# Minibinder side chains at a bacterial restriction endonuclease interface

Target, a bacterial restriction endonuclease: MQLLNLKPNHKSVTAYYQSLGKFDQINIFNESAVKVAFQNLLETCGRQFDWSLVLEWTIKRPKLKPLRVDGAVVDAFKLTHGFWEAKDEHDDLGKEVRAKLELGYPKDNILFQSPKRAILYQNGRLVLDEDITKPENLVGTLKHFFEYLPRSICS

Starting binder: MSEEEKEMKEKMRKIFKFFLKEEGLYIAEEDFEKILNEIVKIVYDFKKEEYPGFTIDEFLGKHLPSLKNLFIRAVLRVLKEKQ

The predicted pose of the binder on its target:
């Protein structure tokens, strides 16, 4: 079984929080740096599965306007294994998630993330809504996101 | 199904049976065949579009790690649903 090798004290996790200024070593980042920090964490985790994070991914829909997400985790065959949609700290993440889902965003392995909160949908259901300022919650969320086994290969 | 797609399917069947043995995993032949058909359709279309100049052998060899990951994850999903 392929599992994400990640613990709360893993270098990539501590580097993420250091980028957010939560550690004594690196204290100041703008809002763009916060998004890049999460992007880097996703890319590092994705490499364990030979998946790449492709930014600004377009989800095509038959007879409907395309949707765009901040990123998709994609394998060598261009199959998507998960989607990432980031929101900044000023957004009400719960409200933004409801709006996106009403617009038709996928409900199968999509991670909505802000600096302090993550909301994960899998198989049409809300599976996590966590305070990711806590490393244990961040790791648990990433494990659910990357280790997810969809019922259908086609996505 | 074209003759090329049939050839790819039979080569992938052998490769996937080897992956099962390598991982010590067992699934019903019915489930194996369903997974194989699904992956062959995706991978053949991808090969035609992105790697038209590769032989089947060159293409499969280049993508063995990705093929294993895709196949084994599909197998694990089936096994999880039947526990």
């Amino acid at each position: 079984m392929q599992l994400l090798n990640l613990k709360p004290n893993h270098k990539s996790v501590t580097a993420y929080y250091q980028s957010l200024g939560k550690f004594d070593q690196i204290n100041i980042f703008n809002e763009s740096a916060v998004k890049v920090a999460f992007q880097n964490l996703l890319e590092t985790c994705g490499r364990q599965f030979d998946w790449s994070l492709v930014l600004e991914w377009t989800i095509k829909r038959p007879k409907l306007k395309p949707l765009r997400v901040d990123g998709a985790v994609v394998d060598a065959f261009k199959l998507t294994h998960g989607f990432w949609e980031a929101k900044d700290e000023h957004d009400d993440l719960g409200k933004e998630v409801r709006a996106k889902l009403e617009l038709g965003y996928p409900k199968d392995n999509i991670l909505f993330q802000s600096p302090k909160r993550a909301i994960l949908y899998q198989n049409g259901r809300l599976v996590l809504d966590e305070d990711i300022t806590k490393p244990e919650n961040l790791v648990g969320t990433l494990k659910h996101f990357f280790e997810y086994l969809p019922r259908s290969i086609c996505s | 199904m074209s003759e090329e797609e049939k050839e790819m399917k039979e080569k992938m069947r052998k490769i996937f049976k080897f992956f099962l043995k390598e991982e010590g995993l067992y699934i019903a032949e019915e489930d194996f065949e369903k997974i194989l058909n699904e992956i062959v359709k995706i991978v053949y279309d991808f090969k035609k579009e992105e790697y038209p100049g590769f032989t089947i052998d060159e293409f499969l060899g280049k993508h063995l790690p990705s093929l294993k990951n895709l196949f084994i994850r599909a197998v694990l999903r089936v096994l999880k649903e039947k526990q």

All structures and effects on binding described here were inferred by computer prediction, not measured.

## The middle of binder helix 3

Versus the starting sequence, D45->E/P65->I/S66->R was predicted to bind worse. R66 kept the serine's contact with target F77, reached A76 and formed a salt bridge with D50. However, I65 lost the proline's light touch on D50, and binder F46 shifted from target K78 to A76. Position 45 made no steady contact either way. The new salt bridge did not guarantee a net gain.

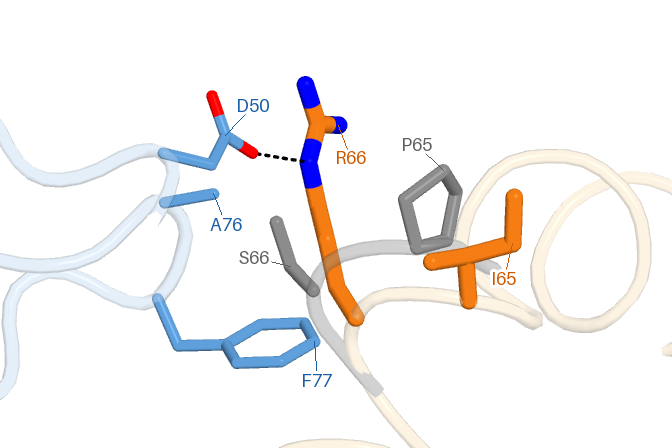
S66->R and P65->I near target D50, A76 and F77, with old side chains gray, new ones orange and target residues blue. These views use one predicted model apiece and draw its polar contacts as dashes; a bond that most other predictions lack is treated as absent in the text.

Predicted affinity for F46->W/P65->D/R73->Y fell sharply, and no reliable complex emerged. F46 had rested against target F77 and K78, while R73 had lain along W51 and L149 and hydrogen-bonded to the Y148 backbone. A rigid tyrosine probably could not copy that arrangement, though the other changes may share the blame.

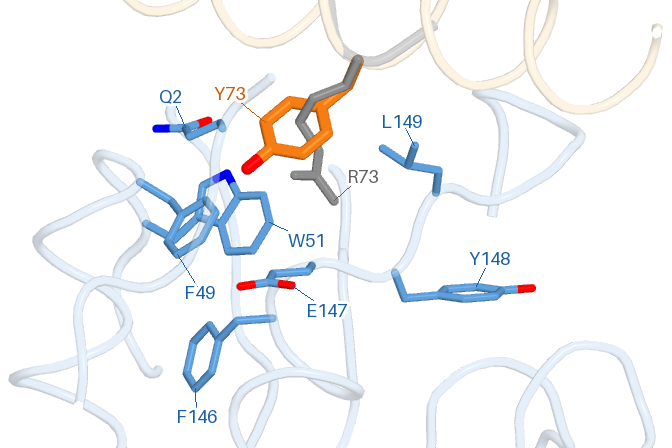
R73->Y overlaid on the parent's pose, near target W51, Y148 and L149.

The affinity of A28->P/N69->D/E81->K was estimated to be lower than the parent sequence's. Position 28 had no steady contact, and position 69 went from brushing target Q2, F49 and W51 to brushing only W51. K81 lost the glutamate's faint contact with target R151, plausibly through charge repulsion, and binder F46 again left K78.

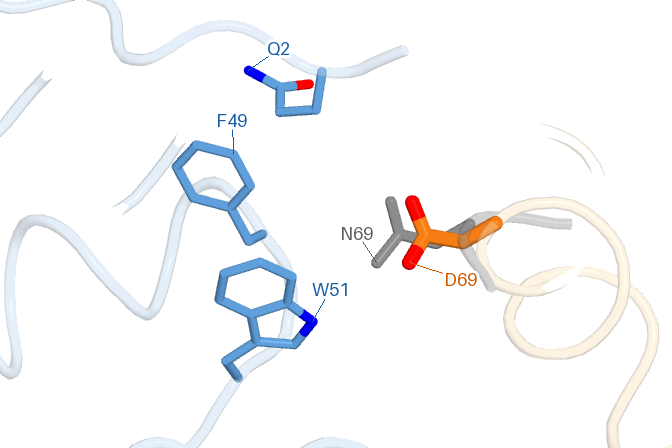
N69->D near target Q2, F49 and W51.

## The target's two termini

With E38->G/A74->N, the binder likely ranked below the parent sequence. Both original residues had nestled against target I153. Glycine hardly reached it, and asparagine hydrogen-bonded to its backbone instead. Trading nonpolar packing for a polar bond may have been costly, and glycine also tends to weaken helices.

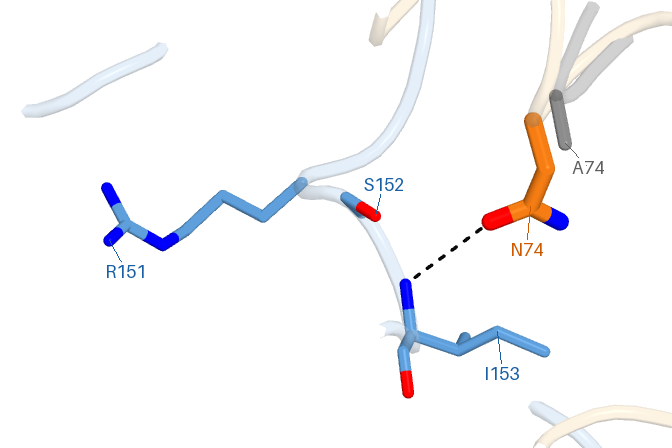
A74->N beside target R151, S152 and I153.

For Y26->E/N37->S/P65->F, predicted affinity improved, and this variant became the parent sequence. Positions 26 and 37 had no steady target contact. Where proline had only grazed target D50, F65 lay against Q2, F49 and D50, and binder S66 gained a hydrogen bond to D50. The added surface or the removal of a helical proline may have helped, but neither was isolated.

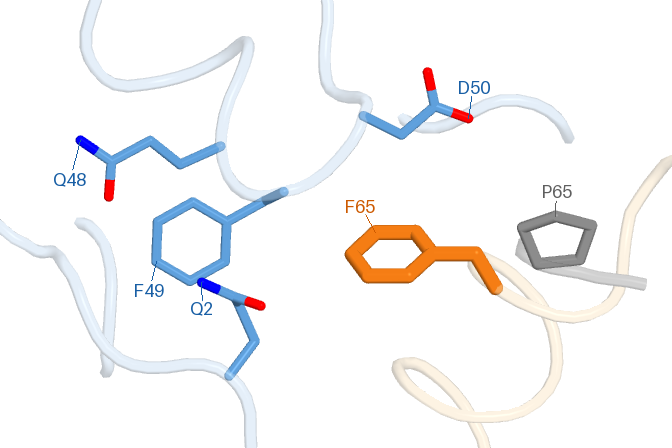
P65->F near target Q2, F49 and D50.

Against this new parent, I39->V/F65->A/R77->E was predicted to bind far worse, with no dependable pose. The changes shortened the side chain touching target I153 and removed the new aromatic ring. They also reversed the charge of binder R77, which had run along target L149 to R151 and hydrogen-bonded to the P150 backbone. Glutamate cannot donate that bond, even if its charge looks suited to R151.

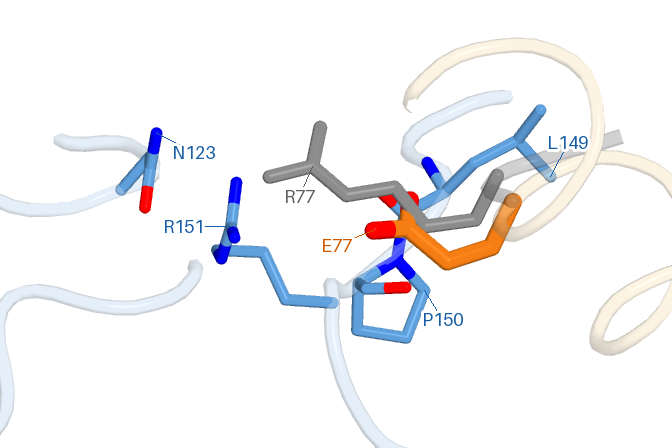
R77->E near target L149, P150 and R151.

## The binder's framework and the groove contacts

Predicted affinity for M8->F/D45->N/F54->L rose greatly, making it the parent sequence. None of these positions steadily touched the target before or after. Elsewhere, binder E38 gained a hydrogen bond to target S155, I39 reached C154 and R73 reached E147, while the hydrogen bonds to target D50 and P150 disappeared. These shifts do not clearly explain the gain, which might reflect altered packing within the binder.

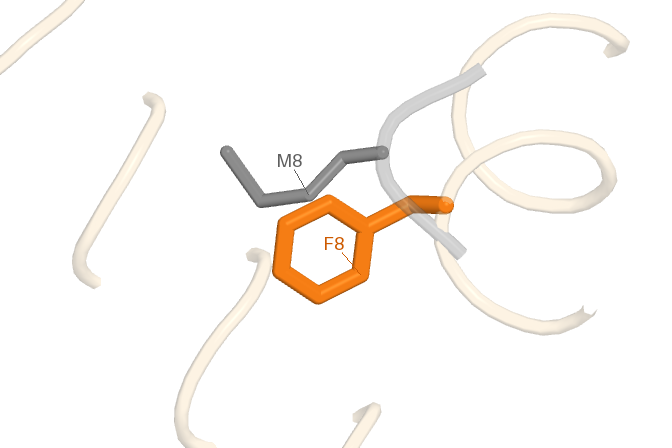
M8->F, with no target residue close enough to be drawn.

L67->R/L70->M/R73->K was estimated to have far lower affinity than its parent, and its placement was uncertain. Both leucines had contacted target F77, with L70 also touching I153, so R67 put a charge at a greasy patch. Lysine kept the charge at 73 but lacked the branched head with which arginine had bonded to the target's F146 and Y148 backbones. Either could have mattered.

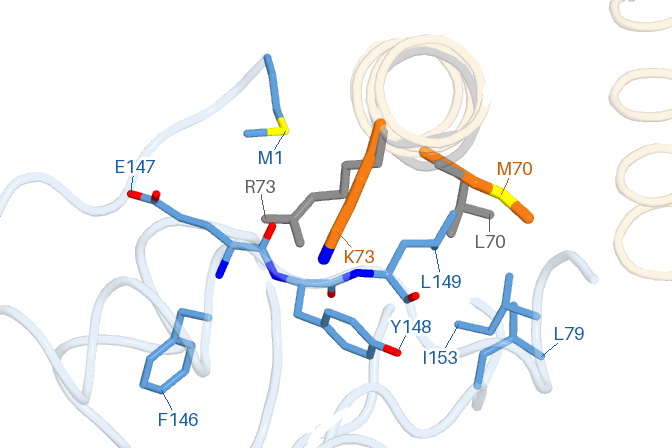
R73->K and L70->M overlaid on the parent's pose, near target F146, Y148 and I153.

With E26->Y/F65->I, the binder likely ranked alongside the parent sequence, which was retained. Position 26 still made no steady contact, and I65 gave up the ring's contacts with target F49 and D50. Binder N69 and R73 found backbone hydrogen bonds at target M1 and Q2, although R73 lost its bond to Y148. The ring at 65 thus appeared dispensable in this setting.

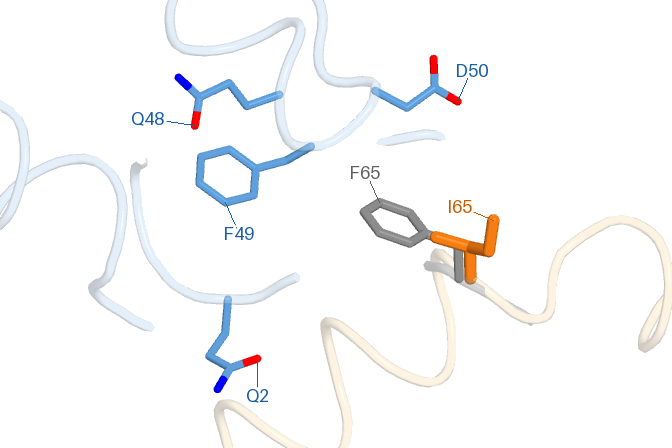
F65->I near target Q2, F49 and D50.

Predicted affinity was severely compromised by F65->E/R73->E/E81->K, which yielded no trustworthy complex. E65 put an acid where the ring had met target D50, E73 removed the arginine's backbone hydrogen bonds, and K81 replaced a salt-bridge partner of target R151 with a like charge. All three were plausible liabilities.

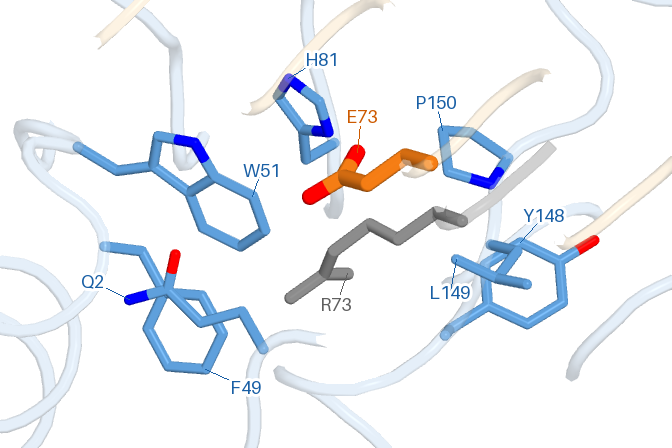
R73->E near target W51, Y148 and L149.

Compared with the parent sequence, K34->V/F59->I/L70->H was modelled as a much weaker binder, and it docked differently. Positions 34 and 59 had made only glancing contacts. L70 had bridged target F77 and I153, whereas H70 hydrogen-bonded to target D75 and H81 and leaned on L79. A polar ring probably suited the original hydrophobic site poorly.

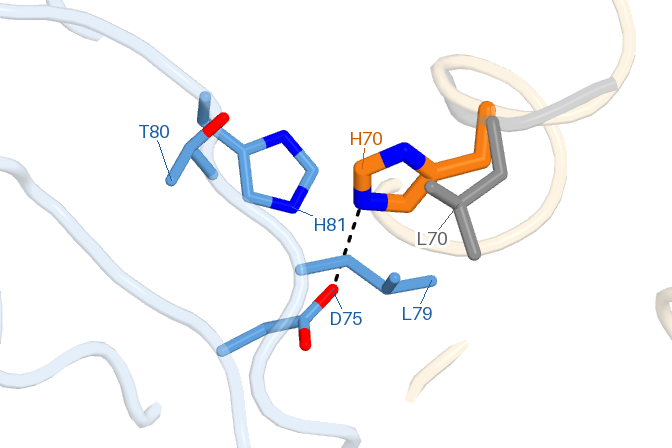
L70->H with the old binder overlaid on the new pose, near target D75, L79 and H81.

## Along the target's C-terminal tail

Expected affinity for K34->W/L67->R/R77->D dropped steeply, with no well-defined pose. K34 had only skimmed target S155, but R67 again placed a charge at the F77 contact. Binder R77 had hydrogen-bonded to the target's L149 and C154 backbones, which a short acidic side chain could not reproduce.

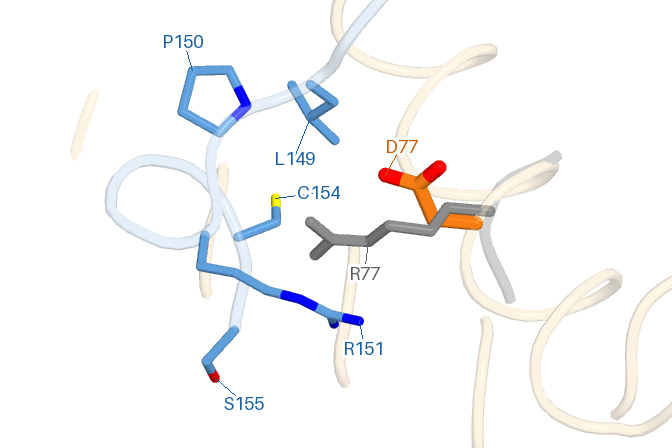
R77->D overlaid on the parent's pose, near target L149, R151 and C154.

The affinity of L67->I/R77->Q was estimated to be far below the parent's. I67 still touched target F77. Q77 contacted P150 to S152, but exchanged the arginine's two backbone bonds for one to P150, and binder E38 and I39 lost their holds on target S155 and C154. The tail may need arginine's reach, although the branched isoleucine could also have disturbed helix 3.

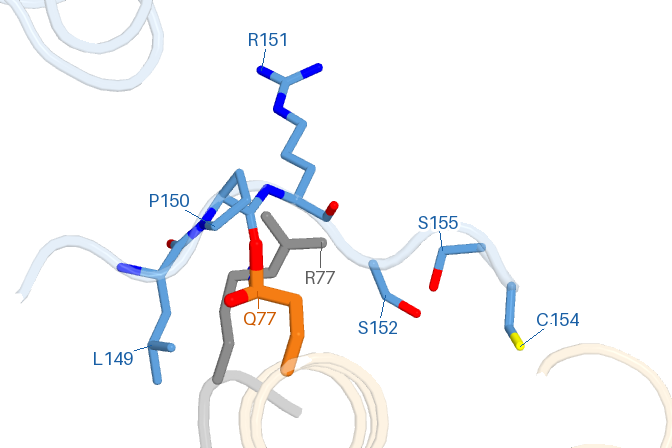
R77->Q near target P150, R151, S152 and C154.

With E38->H/I42->V, the binder likely ranked far below the parent sequence. H38 touched target I153 instead of contacting C154 and hydrogen-bonding to S155. The smaller V42 kept L79 but lost I153, as did binder L70, suggesting a looser fit around the tail.

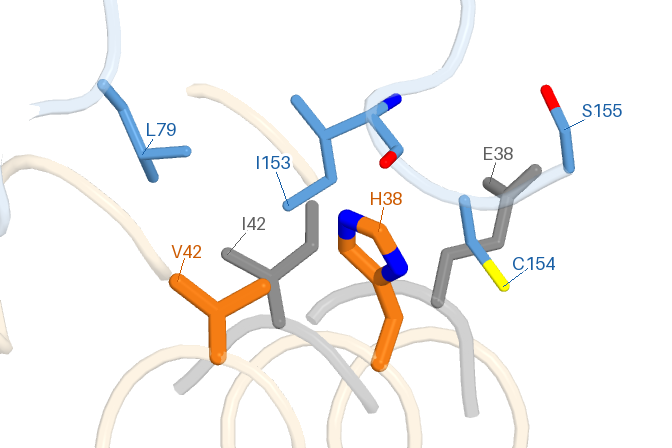
E38->H and I42->V near target L79, I153, C154 and S155.

Predicted affinity also suffered badly with E38->M/N69->S. M38 likewise moved to target I153 and lost the S155 hydrogen bond, and binder I39 left C154. Position 69 remained marginal, brushing only target Q2. The shared pattern suggested that glutamate helped position the tail in this parent.

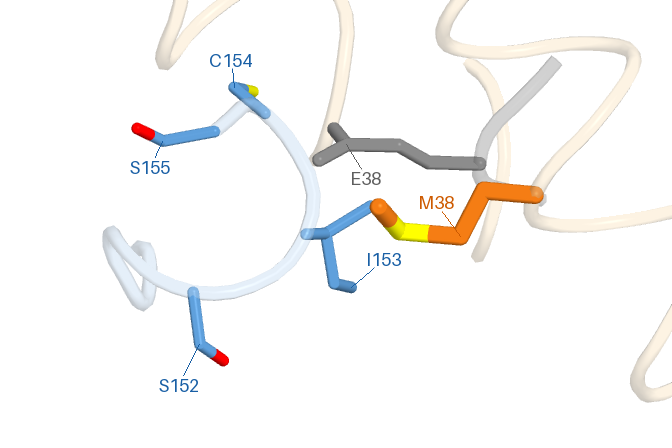
E38->M near target I153, C154 and S155.

## The hydrophobic centre and its flanks

Versus the parent sequence, E38->F/L70->A was predicted to bind far worse, and no convincing pose was found. Phenylalanine could not make the glutamate's bond to target S155, and alanine probably left a gap between target F77 and I153.

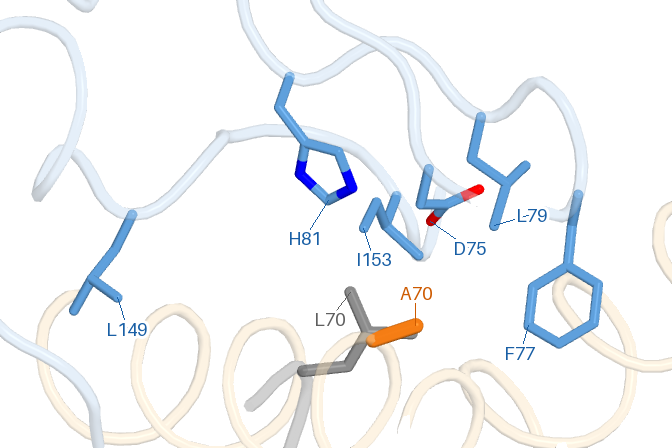
L70->A overlaid on the parent's pose, near target F77, L79 and I153.

Predicted affinity for E50->D/L70->F/L76->N went down heavily, again without a reliable complex. Aspartate shortened the side chain salt-bridged to target K78, and asparagine made the contact with target M1 polar. F70 stayed hydrophobic but may have been too bulky for the leucine's place between F77 and I153.

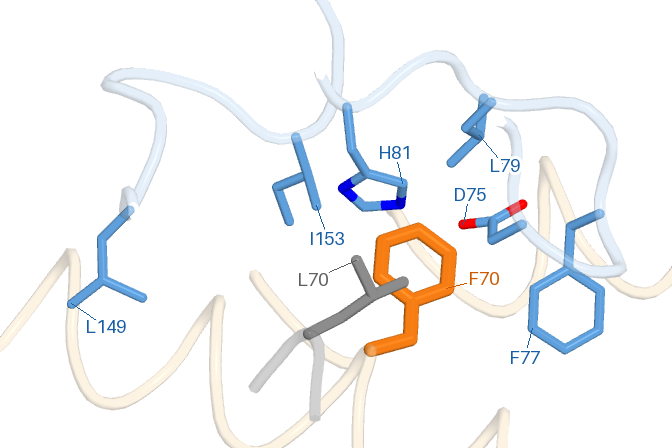
L70->F overlaid on the parent's pose, near target F77, L79 and I153.

F18->K/L76->M was estimated to have higher affinity than the parent sequence and replaced it. Position 18 had no steady target contact in either form, and M76 rested against target M1 just as leucine had. A flexible methionine may fit that chain end better, but the contacts do not explain the gain.

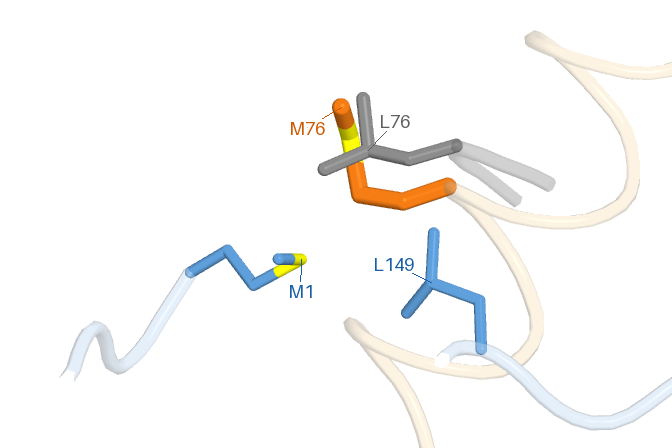
L76->M near target M1 and L149.

With F65->A/R73->S/R77->A, the binder likely ranked far below its new parent. A65 lost target F49 and D50. S73 merely grazed L149, giving up M1, W51 and the backbone bonds to F146 and Y148. A77 only skimmed the tail and lost the bond to the R151 backbone. Since losing the ring at 65 had been tolerated earlier, the missing arginines were the likelier cause.

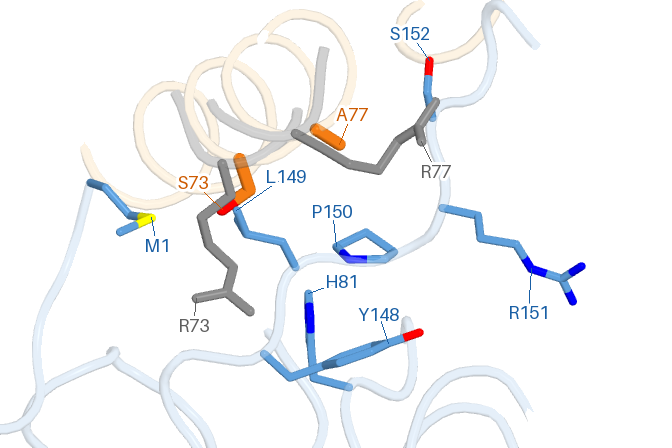
R73->S and R77->A near target M1, Y148, L149 and R151.

## What this target wants from a binder

The best design was the F18->K/L76->M variant: MSEEEKEFKEKMRKIFKKFLKEEGLEIAEEDFEKILSEIVKIVYNFKKEEYPGLTIDEFLGKHLFSLKNLFIRAVMRVLKEKQ

It carried M8->F/F18->K/Y26->E/N37->S/D45->N/F54->L/P65->F/L76->M. Its modelled interface was confident, and it was predicted to bind far better than the starting binder.

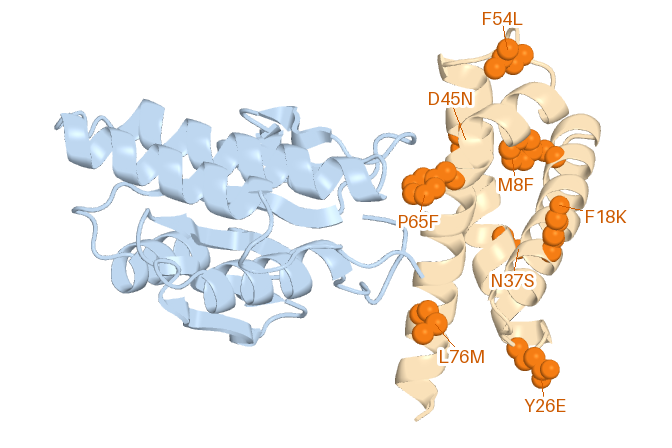
The final complex, with the target pale blue, the binder pale orange and side chains that differ from the start as orange spheres.

The predictions favored a closely fitted hydrophobic centre. Binder V43, F46, H63, S66, L67 and L70 surrounded target F77, while I39, I42, L70 and A74 held I153. Leucine seemed best at 70, where smaller, bulkier and polar replacements all appeared in much poorer variants, though always alongside other changes.

Beside that centre, the predictions favored arginines at binder 73 and 77, whose long side chains could lie along the target and donate hydrogen bonds to its backbone. Acids at binder 50 and 81 paired with target K78 and R151. Glutamate also seemed preferable at binder 38, although its S155 bond did not persist in the final design. Position 76 suited leucine or methionine against target M1, and 65 accepted phenylalanine or isoleucine.

The predictions argued against putting charge into the hydrophobic centre, trimming the side chains around target I153, or replacing binder R77 just because target R151 is nearby. They favored leaving those anchors intact and varying the rim and framework, where all the retained changes lay.